Designing a minibinder against a bullfrog CARD domain-containing protein

A surface that mixes oily side chains with charged ones poses a chemical dilemma. A binder gains by shielding nonpolar groups from water, but pays for any polar group it buries without a partner. The site here, on a CARD domain-containing protein from Aquarana catesbeiana, was such a surface: mostly helical, with leucine, isoleucine, methionine and tyrosine lying close to serines, threonines and acidic residues.

Target sequence: MKRHQKRDVHHGDIKRLCQQMHAYSDSSVRMIYEYYKDDLMNILGNIDTHALLSQLSEKNVLNAENYLSFANKCESDDLPAKLYQDILKLGREAVIGFWEFLCALQKVHPNPNLLAVLDEINHTGNTILY

Starting design, a 78-residue minibinder: MSEEELERIYERRERILREIYRGFKDDPEVREKVFLYALLNAAARRGYKKFEEEEREMDRFLEEMLEKARERLRRRRQ

Computed backbone of the complex, before any changes:
Amino acid sequence: MKRHQKRDVHHGDIKRLCQQMHAYSDSSVRMIYEYYKDDLMNILGNIDTHALLSQLSEKNVLNAENYLSFANKCESDDLPAKLYQDILKLGREAVIGFWEFLCALQKVHPNPNLLAVLDEINHTGNTILY
Amino acid sequence: MSEEELERIYERRERILREIYRGFKDDPEVREKVFLYALLNAAARRGYKKFEEEEREMDRFLEEMLEKARERLRRRRQ
Repeated sequence: MKRHQKRDVHHGDIKRLCQQMHAYSDSSVRMIYEYYKDDLMNILGNIDTHALLSQLSEKNVLNAENYLSFANKCESDDLPAKLYQDILKLGREAVIGFWEFLCALQKVHPNPNLLAVLDEINHTGNTILY
Repeated sequence: MSEEELERIYERRERILREIYRGFKDDPEVREKVFLYALLNAAARRGYKKFEEEEREMDRFLEEMLEKARERLRRRRQ
């Protein structure tokens, strides 16, 4: 048997991980999100929340009712914790959409805390392949 | 337990996870679990203590799957 390993050789791109997460179980998507809970809450406190909500709406993971509910919470003192939990409650597509938003955000507005998270995920994938 | 002993544990887990990945490359469920546990091991290395039961589950998985992966790799070399 001869096998090409090109699809599995490299996990250095978090964008590819997000694509692979669409095939993961709900439990795995949730656990990856929870492994980074404190980091993600910190990041949520320092990003443009309206940009996040707009992108999730474009992906059809928010309906108009959910969008308005989140927009009203943007004035809340505990917004990062509420938004973290609300994204999780919306399900896997919202969680994956959030990771995709963060990858795109890092390209435009680098954040050192976000870079550390994305680098760990990328490095972990690369370490396992070798 | 010392920092050096903990680091040896994390390194051993990584080596076993890599071996399991290679032995089960064509099995998407095993690949998914290997990556999930690799991230858990990274979290433990950072000092996260929230996931101690999950770490025990990982160690049981490593113990179960290592010899199976080695057998698969031996068969491919035939």

Nothing was tested at the bench, so all structures and effects on binding described here are a model's predictions.

The starting binder met the target mainly through its second helix. Its Phe35 and Leu39 lay against nonpolar residues, its Glu32 hydrogen-bonded to the target's Ser25 and Ser28, and its Arg46 paired with the target's Glu120. The first helix, a loop and the third helix added contacts around the edges. Each variant, chosen by a script, was built on the running best and compared with it. All swaps were in the binder.

Variant 1. Swapping arginine 18 to glutamine, lysine 50 to arginine and phenylalanine 51 to tyrosine was predicted to destabilize the complex. In the first helix, Gln18 kept the hydrogen bond to the backbone of the target's Thr127 and added contact with Ile128. In the loop, Arg50 preserved the salt bridge to the target's Asp38. Tyr51 stayed against the target's Tyr35 and hydrogen-bonded to the backbone of Glu34, but left Met31, which the binder's Leu36 now touched. These contacts did not explain the loss, and the starting design remained the running best.

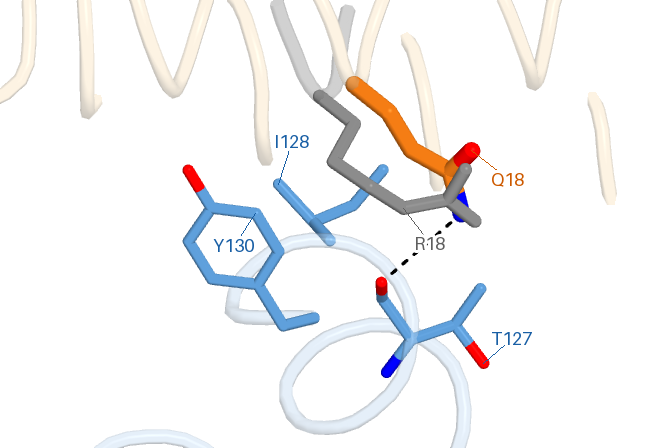
Arginine 18 to glutamine, with the old side chain in gray, the new one in orange and the target's Thr127, Ile128 and Tyr130 in blue. In every panel, a dashed line is a polar contact in that particular model; only those that persist from model to model count as bonds in the text.

Variant 2. Changing alanine 38 to glycine, in the second helix, was predicted to be neutral. The alanine's methyl group had rested on the target's Ile128, whereas glycine only grazed Ile128 and Thr124. Elsewhere, the binder's Tyr48 gained contact with the target's Asp38. The methyl group apparently contributed little, and the swap was not kept.

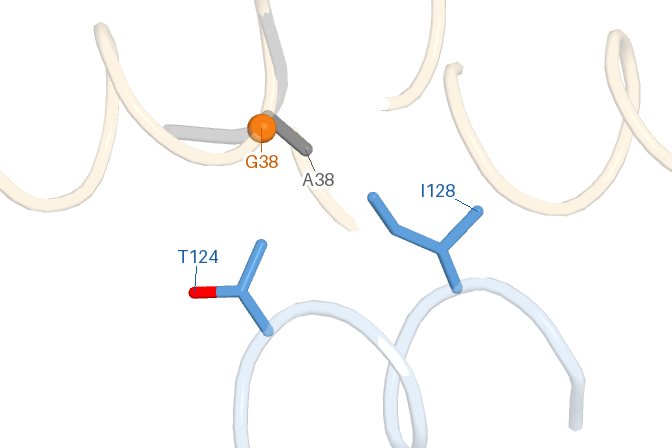
Alanine 38 to glycine, beside the target's Thr124 and Ile128.

Variant 3. With arginine 46 swapped to phenylalanine, predicted affinity decreased sharply. From the second helix, the arginine had formed a salt bridge with the target's Glu120, lain against that side chain and hydrogen-bonded to the backbone of Tyr35. A phenyl ring can supply neither the charge nor the hydrogen bond, which may account for the loss. The variant could not be placed reliably on the target, so the ring's own contacts were unknown. Arg46 stayed.

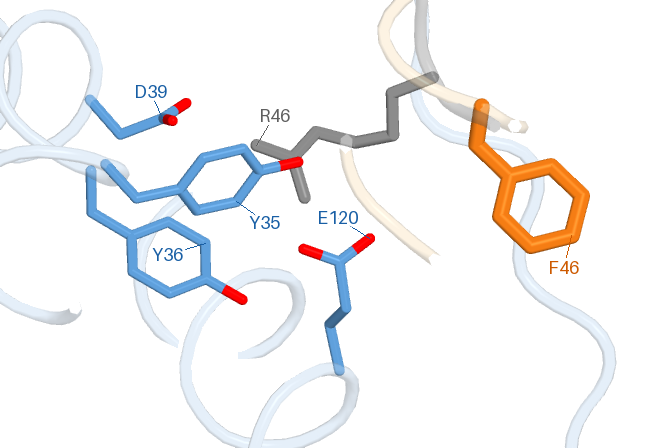
Arginine 46 to phenylalanine, with the target's Tyr35, Tyr36, Asp39 and Glu120.

Variant 4. The swap of leucine 40 to lysine, also in the second helix, was computed to be strongly unfavorable. Both side chains lay against the target's Tyr35, but with lysine the whole binder shifted. Its Glu14 reached the target's His123, and its Tyr21 left Leu129. Its Glu32 lost the target's Tyr24 and the backbone of Ser25, while gaining a hydrogen bond to Ser27. A long, charged side chain may have been hard to accommodate here in the original orientation. The variant was discarded.

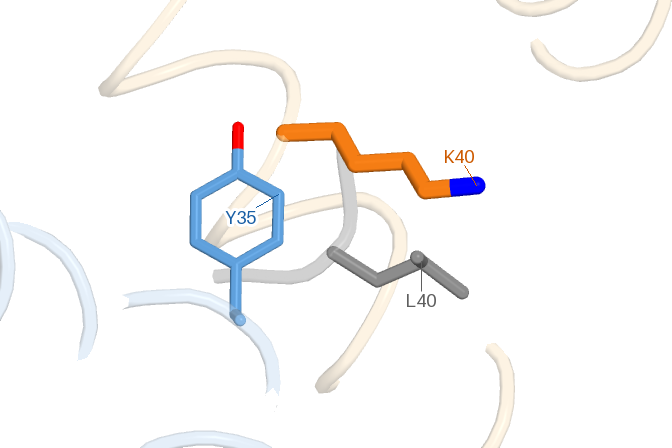
Leucine 40 to lysine, next to the target's Tyr35.

Variant 5. Together, leucine 36 to valine and alanine 42 to serine were predicted to stabilize the complex. Both sat in the second helix. Leu36 had touched only the target's Tyr35, while the shorter, branched valine nestled among Ser28, Met31, Ile32 and Tyr35. Ala42 had merely rested against the target's Glu120, and serine offered that carboxylate a hydrogen bond. The binder's Phe51 lost contact with the target's Met31. A snugger nonpolar fit and a new polar partner were both plausible causes, and the pair became part of the running best.

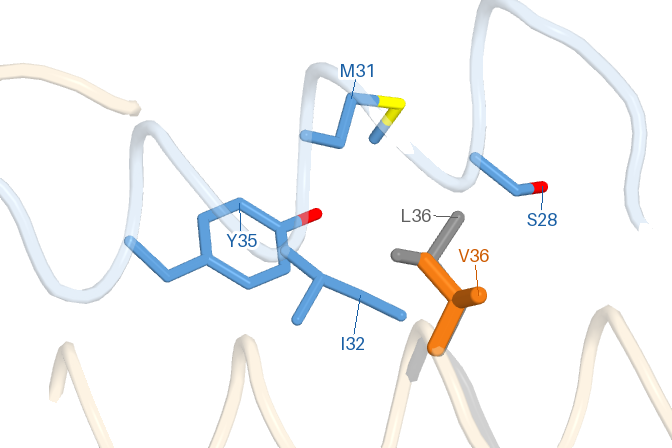
Leucine 36 to valine, among the target's Ser28, Met31, Ile32 and Tyr35.

Variant 6. Predicted affinity increased when tyrosine 48, in the loop, was swapped to arginine. The tyrosine had hydrogen-bonded to the target's Asp39. Arginine formed salt bridges with both Asp39 and Glu120 and lay against the target's Tyr36. Its broad, positively charged tip probably suited this acidic corner better than a neutral hydroxyl did. The binder's Lys49 now sat near the target's Lys37, a pairing of like charges, but the swap was carried forward nonetheless.

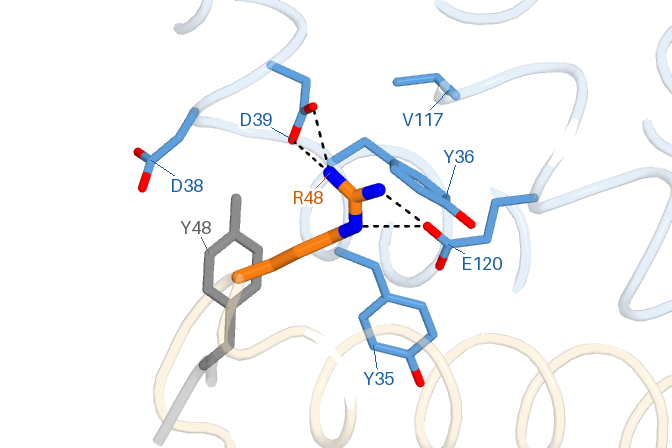
Tyrosine 48 to arginine, with target residues including Tyr36, Asp39 and Glu120.

Variant 7. Trimming valine 34 to alanine left predicted affinity essentially unchanged. The valine, in the second helix, had leaned on the target's Ile128, which alanine hardly reached. As at position 38, this contact with Ile128 seemed dispensable on its own. The running best kept valine.

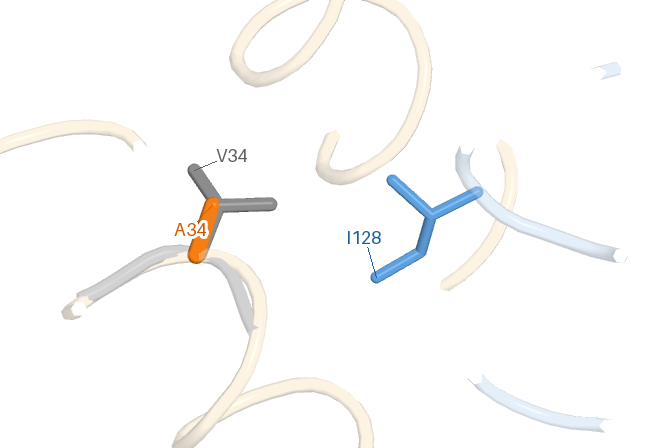
Valine 34 to alanine, beside the target's Ile128.

Variant 8. The combination of leucine 40 to glycine, lysine 49 to isoleucine and arginine 77 to alanine was predicted to be beneficial. Glycine gave up most of the leucine's contact with the target's Tyr35, and Ile49 settled against that ring from the loop. Removing Lys49 also ended its close approach to the target's Lys37. Position 77, in the third helix, had no lasting target contact before or after. The backbones of the binder's Val36 and Ala43 gained hydrogen bonds to the target's Tyr35 and Glu120, respectively, and Arg48 came to rest against Glu120. Less bulk and less repulsion may have allowed a closer fit, though no swap could be credited alone. All three entered the running best.

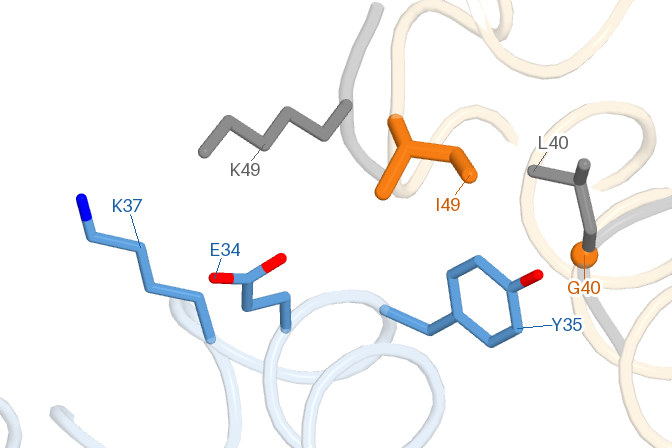
Lysine 49 to isoleucine and leucine 40 to glycine, near the target's Glu34, Tyr35 and Lys37.

Variant 9. Swapping leucine 17 to lysine, glutamate 32 to asparagine and phenylalanine 35 to tryptophan was predicted to be highly deleterious. In the first helix, Leu17 had only brushed the target's Ile128, and lysine made no stable contact. Asn32 stayed against the target's Tyr24 but lost the glutamate's hydrogen bonds to Ser25 and Ser28. Trp35 kept the phenylalanine's contacts with the target's Leu17 and Gly125 and spread onto Tyr24, Ile32, Ile121 and Ile128. The binder's Ala43 also lost its backbone hydrogen bond. Broader contact did not rescue the variant, perhaps because the lost hydrogen bonds mattered more or the larger ring crowded the site. None of the swaps was kept.

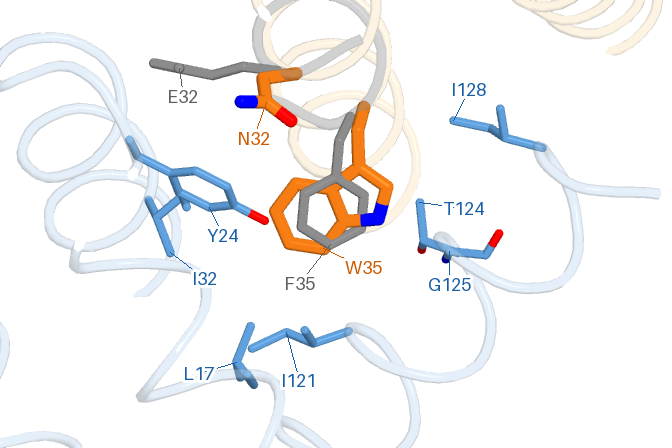
Phenylalanine 35 to tryptophan and glutamate 32 to asparagine, with target residues including Leu17, Tyr24, Ile32 and Ile121.

Variant 10. Arginine 18 to phenylalanine, arginine 48 to tyrosine and phenylalanine 51 to isoleucine were together predicted to destabilize the complex severely. Phe18 left the target's Ile128 and only skimmed Thr127, while position 51 lost its faint contact with Tyr35. Tyr48 touched the target's Asp39 but could not replace the salt bridges to Asp39 and Glu120. The binder's Val36 also lost its backbone hydrogen bond. Given variant 6, undoing Arg48 probably explained part of the damage. The running best stood.

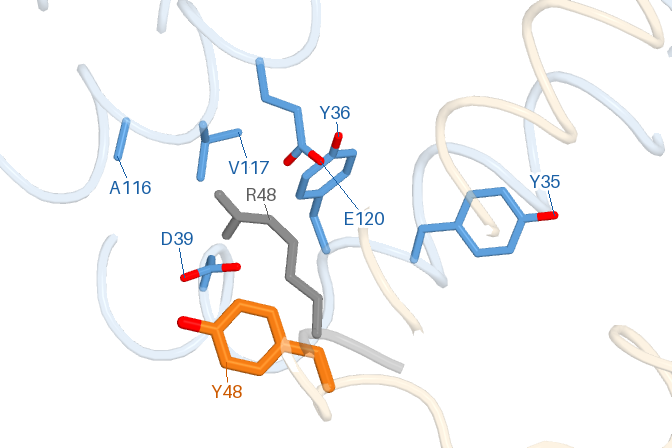
Arginine 48 to tyrosine, with target residues including Tyr36, Asp39 and Glu120.

Variant 11. Phenylalanine 35 to leucine was computed to make no appreciable difference. The ring had lain against the target's Leu17 and Gly125, and leucine leaned on Tyr24 instead. This second-helix position evidently did not require an aromatic ring, since a nonpolar side chain of similar reach could serve through a different neighbor. Phe35 was retained.

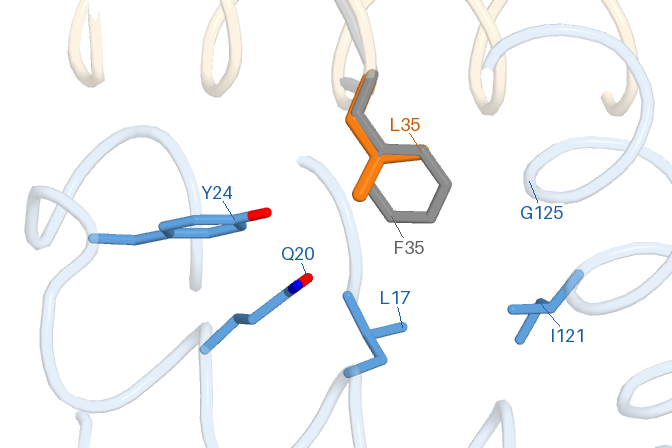
Phenylalanine 35 to leucine, with the target's Leu17, Gln20, Tyr24, Ile121 and Gly125.

Variant 12. When glutamate 32 was swapped to serine and glycine 40 to phenylalanine, predicted affinity decreased steeply. The short serine still touched the target's Tyr24 and hydrogen-bonded to Ser28, but no longer bonded to the side chain or backbone of Ser25. Phe40 pressed on the target's Met31 and Tyr35, while the binder's Val36 lost its hold on Tyr35 and its Leu39 left Ile121. Either the thinner hydrogen-bond network or the added bulk could have been responsible. Both swaps were dropped.

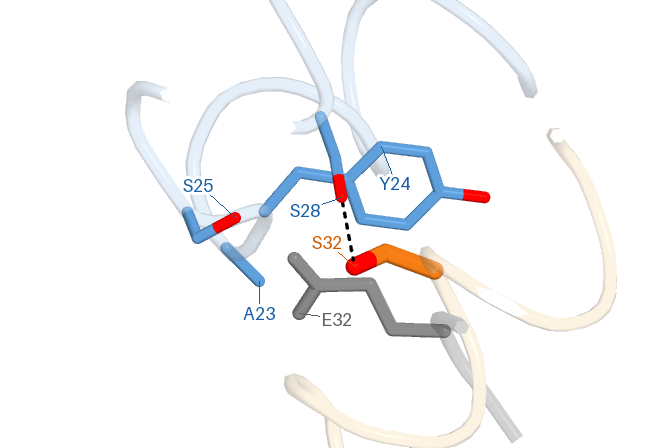
Glutamate 32 to serine, near the target's Ala23, Tyr24, Ser25 and Ser28.

Variant 13. Leucine 39 to histidine was predicted to be deleterious. The leucine, in the middle of the second helix, had sat among the target's Ile32, Tyr35, Ile121 and Thr124. Histidine lost Tyr35 and found no hydrogen-bond partner there. The backbone hydrogen bonds from the binder's Val36 and Ala43 disappeared, although its Arg18 regained one to the target's Thr127. Burying a polar ring in this largely oily hollow was the likely cost, and Leu39 stayed.

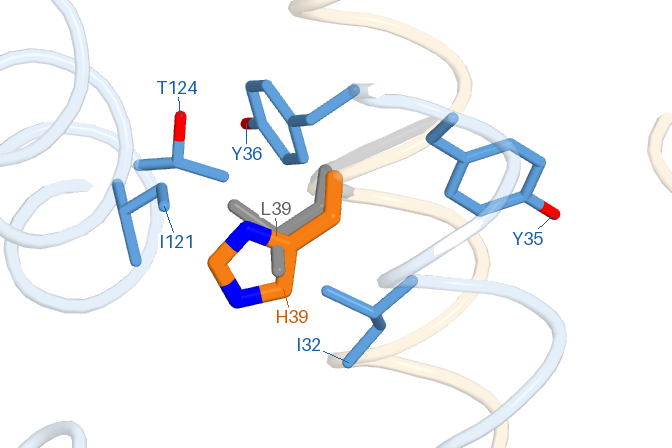
Leucine 39 to histidine, among the target's Ile32, Tyr35, Tyr36, Ile121 and Thr124.

Variant 14. Replacing phenylalanine 35 with histidine was computed to be unfavorable. Histidine hydrogen-bonded to the target's Tyr24 but gave up Leu17 and Gly125, and the binder's Ala43 lost its bond to the target's Glu120. Leucine had given up the same side-chain contacts without penalty, so polarity was the more likely problem. The swap was not adopted.

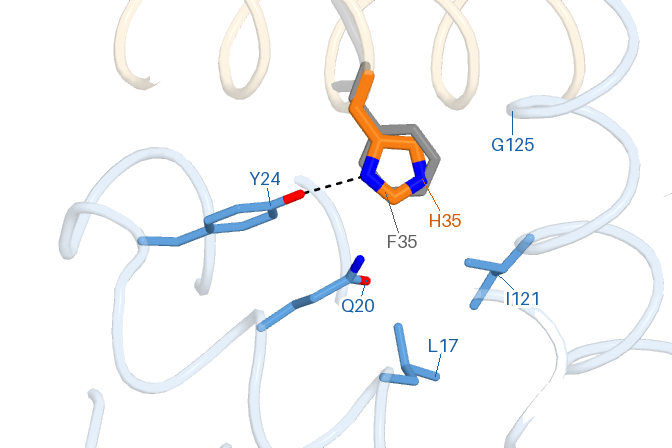
Phenylalanine 35 to histidine, with the target's Leu17, Gln20, Tyr24, Ile121 and Gly125.

Variant 15. On its own, arginine 48 to isoleucine was predicted to destabilize the complex. The salt bridges to the target's Asp39 and Glu120 vanished, as did the contact with Tyr36, and isoleucine only grazed Tyr35, Asp38 and Asp39. Along with the tyrosine results, this suggested that the position needed reach and positive charge. Arg48 remained.

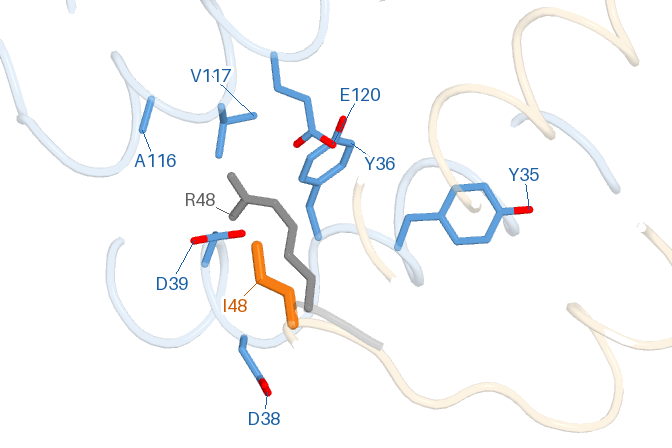
Arginine 48 to isoleucine, with target residues including Tyr35, Asp38, Asp39 and Glu120.

Variant 16. Predicted affinity decreased with serine 42 to glutamine, alanine 43 to glutamine and isoleucine 49 to methionine. Gln42 touched the target's Glu120 without the serine's hydrogen bond. Gln43 hydrogen-bonded to Glu120, as the alanine's backbone had, and lay against the target's Tyr35 and Tyr36. Met49 did not maintain the isoleucine's contact with Tyr35. Meanwhile, the binder's Arg48 left the target's Tyr36, and its Val36 lost the backbone hydrogen bond. The longer side chains may have disturbed a close fit, and none was kept.

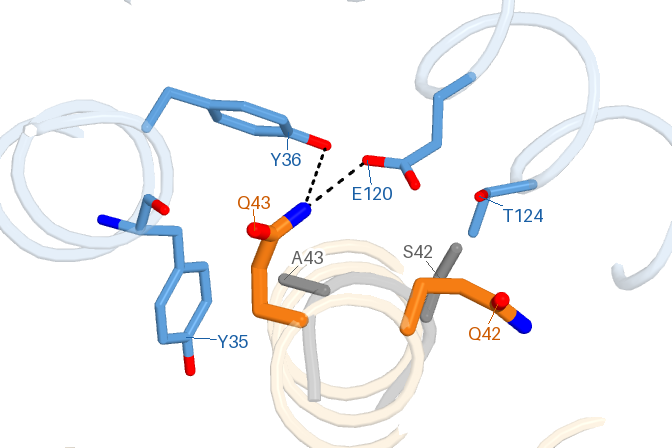
Alanine 43 to glutamine and serine 42 to glutamine, near the target's Tyr35, Tyr36, Glu120 and Thr124.

Variant 17. Glutamate 14 to serine, in the first helix, was predicted to be neutral. The glutamate had rested against the target's Thr127, which serine scarcely touched. This peripheral contact seemed to matter little, and the running best was unchanged.

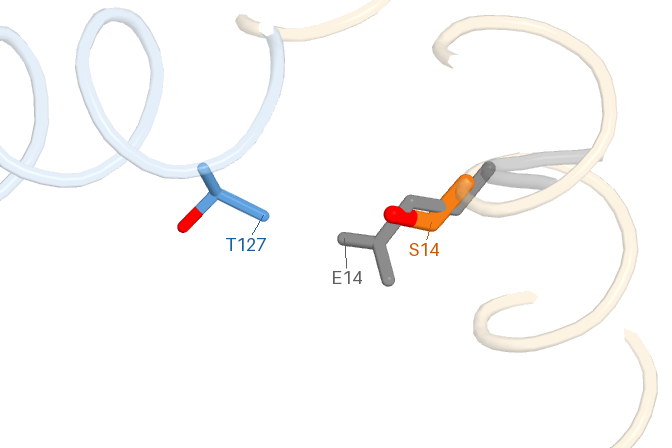
Glutamate 14 to serine, beside the target's Thr127.

The best design overall was variant 8, which carried Val36, Gly40, Ser42, Arg48, Ile49 and Ala77. Its predicted affinity was far higher than that of the starting design, and its interface was modelled with confidence.

Final design: MSEEELERIYERRERILREIYRGFKDDPEVREKVFVYALGNSAARRGRIKFEEEEREMDRFLEEMLEKARERLRRRAQ

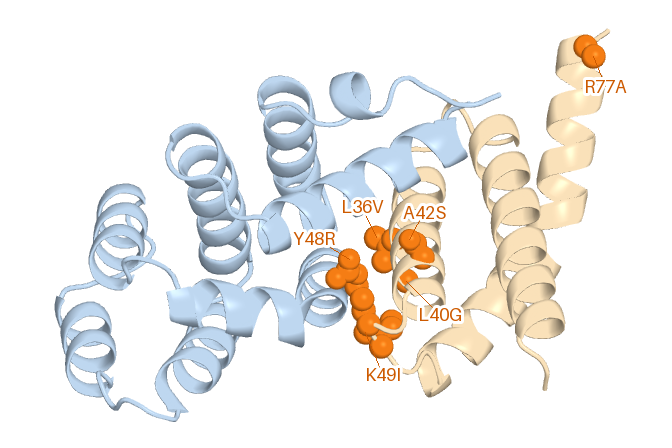
The final complex, with the target in pale blue, the binder in pale orange and the side chains that differ from the start as orange spheres.

The predictions favored a nonpolar center on the binder's second helix. That meant leucine at 39, against the target's Ile32, Tyr35, Ile121 and Thr124, and phenylalanine or leucine at 35, with histidine disfavored at both. Valine at 36, glycine at 40 and isoleucine at 49 suited the surface around the target's Tyr35, though each arrived with other swaps. Lysine at 40 was strongly disfavored, as was a variant with phenylalanine there.

Around that center, the predictions favored matched polar partners. The target's acidic Asp39 and Glu120 called for arginine at binder position 48, with Arg46 retained and the small Ser42 and Ala43 alongside. At the other end, the binder's Glu32 reached the target's Ser25 and Ser28, and both variants that shortened it, among other swaps, fared much worse. The binder's Tyr21 covered the target's Ile128 and Leu129 but was never varied, while positions 14, 34 and 38 each tolerated a smaller residue. The changes to avoid, by these predictions, were making the center polar, removing the arginines that faced the acidic corner, and adding bulk where the two proteins already lay close.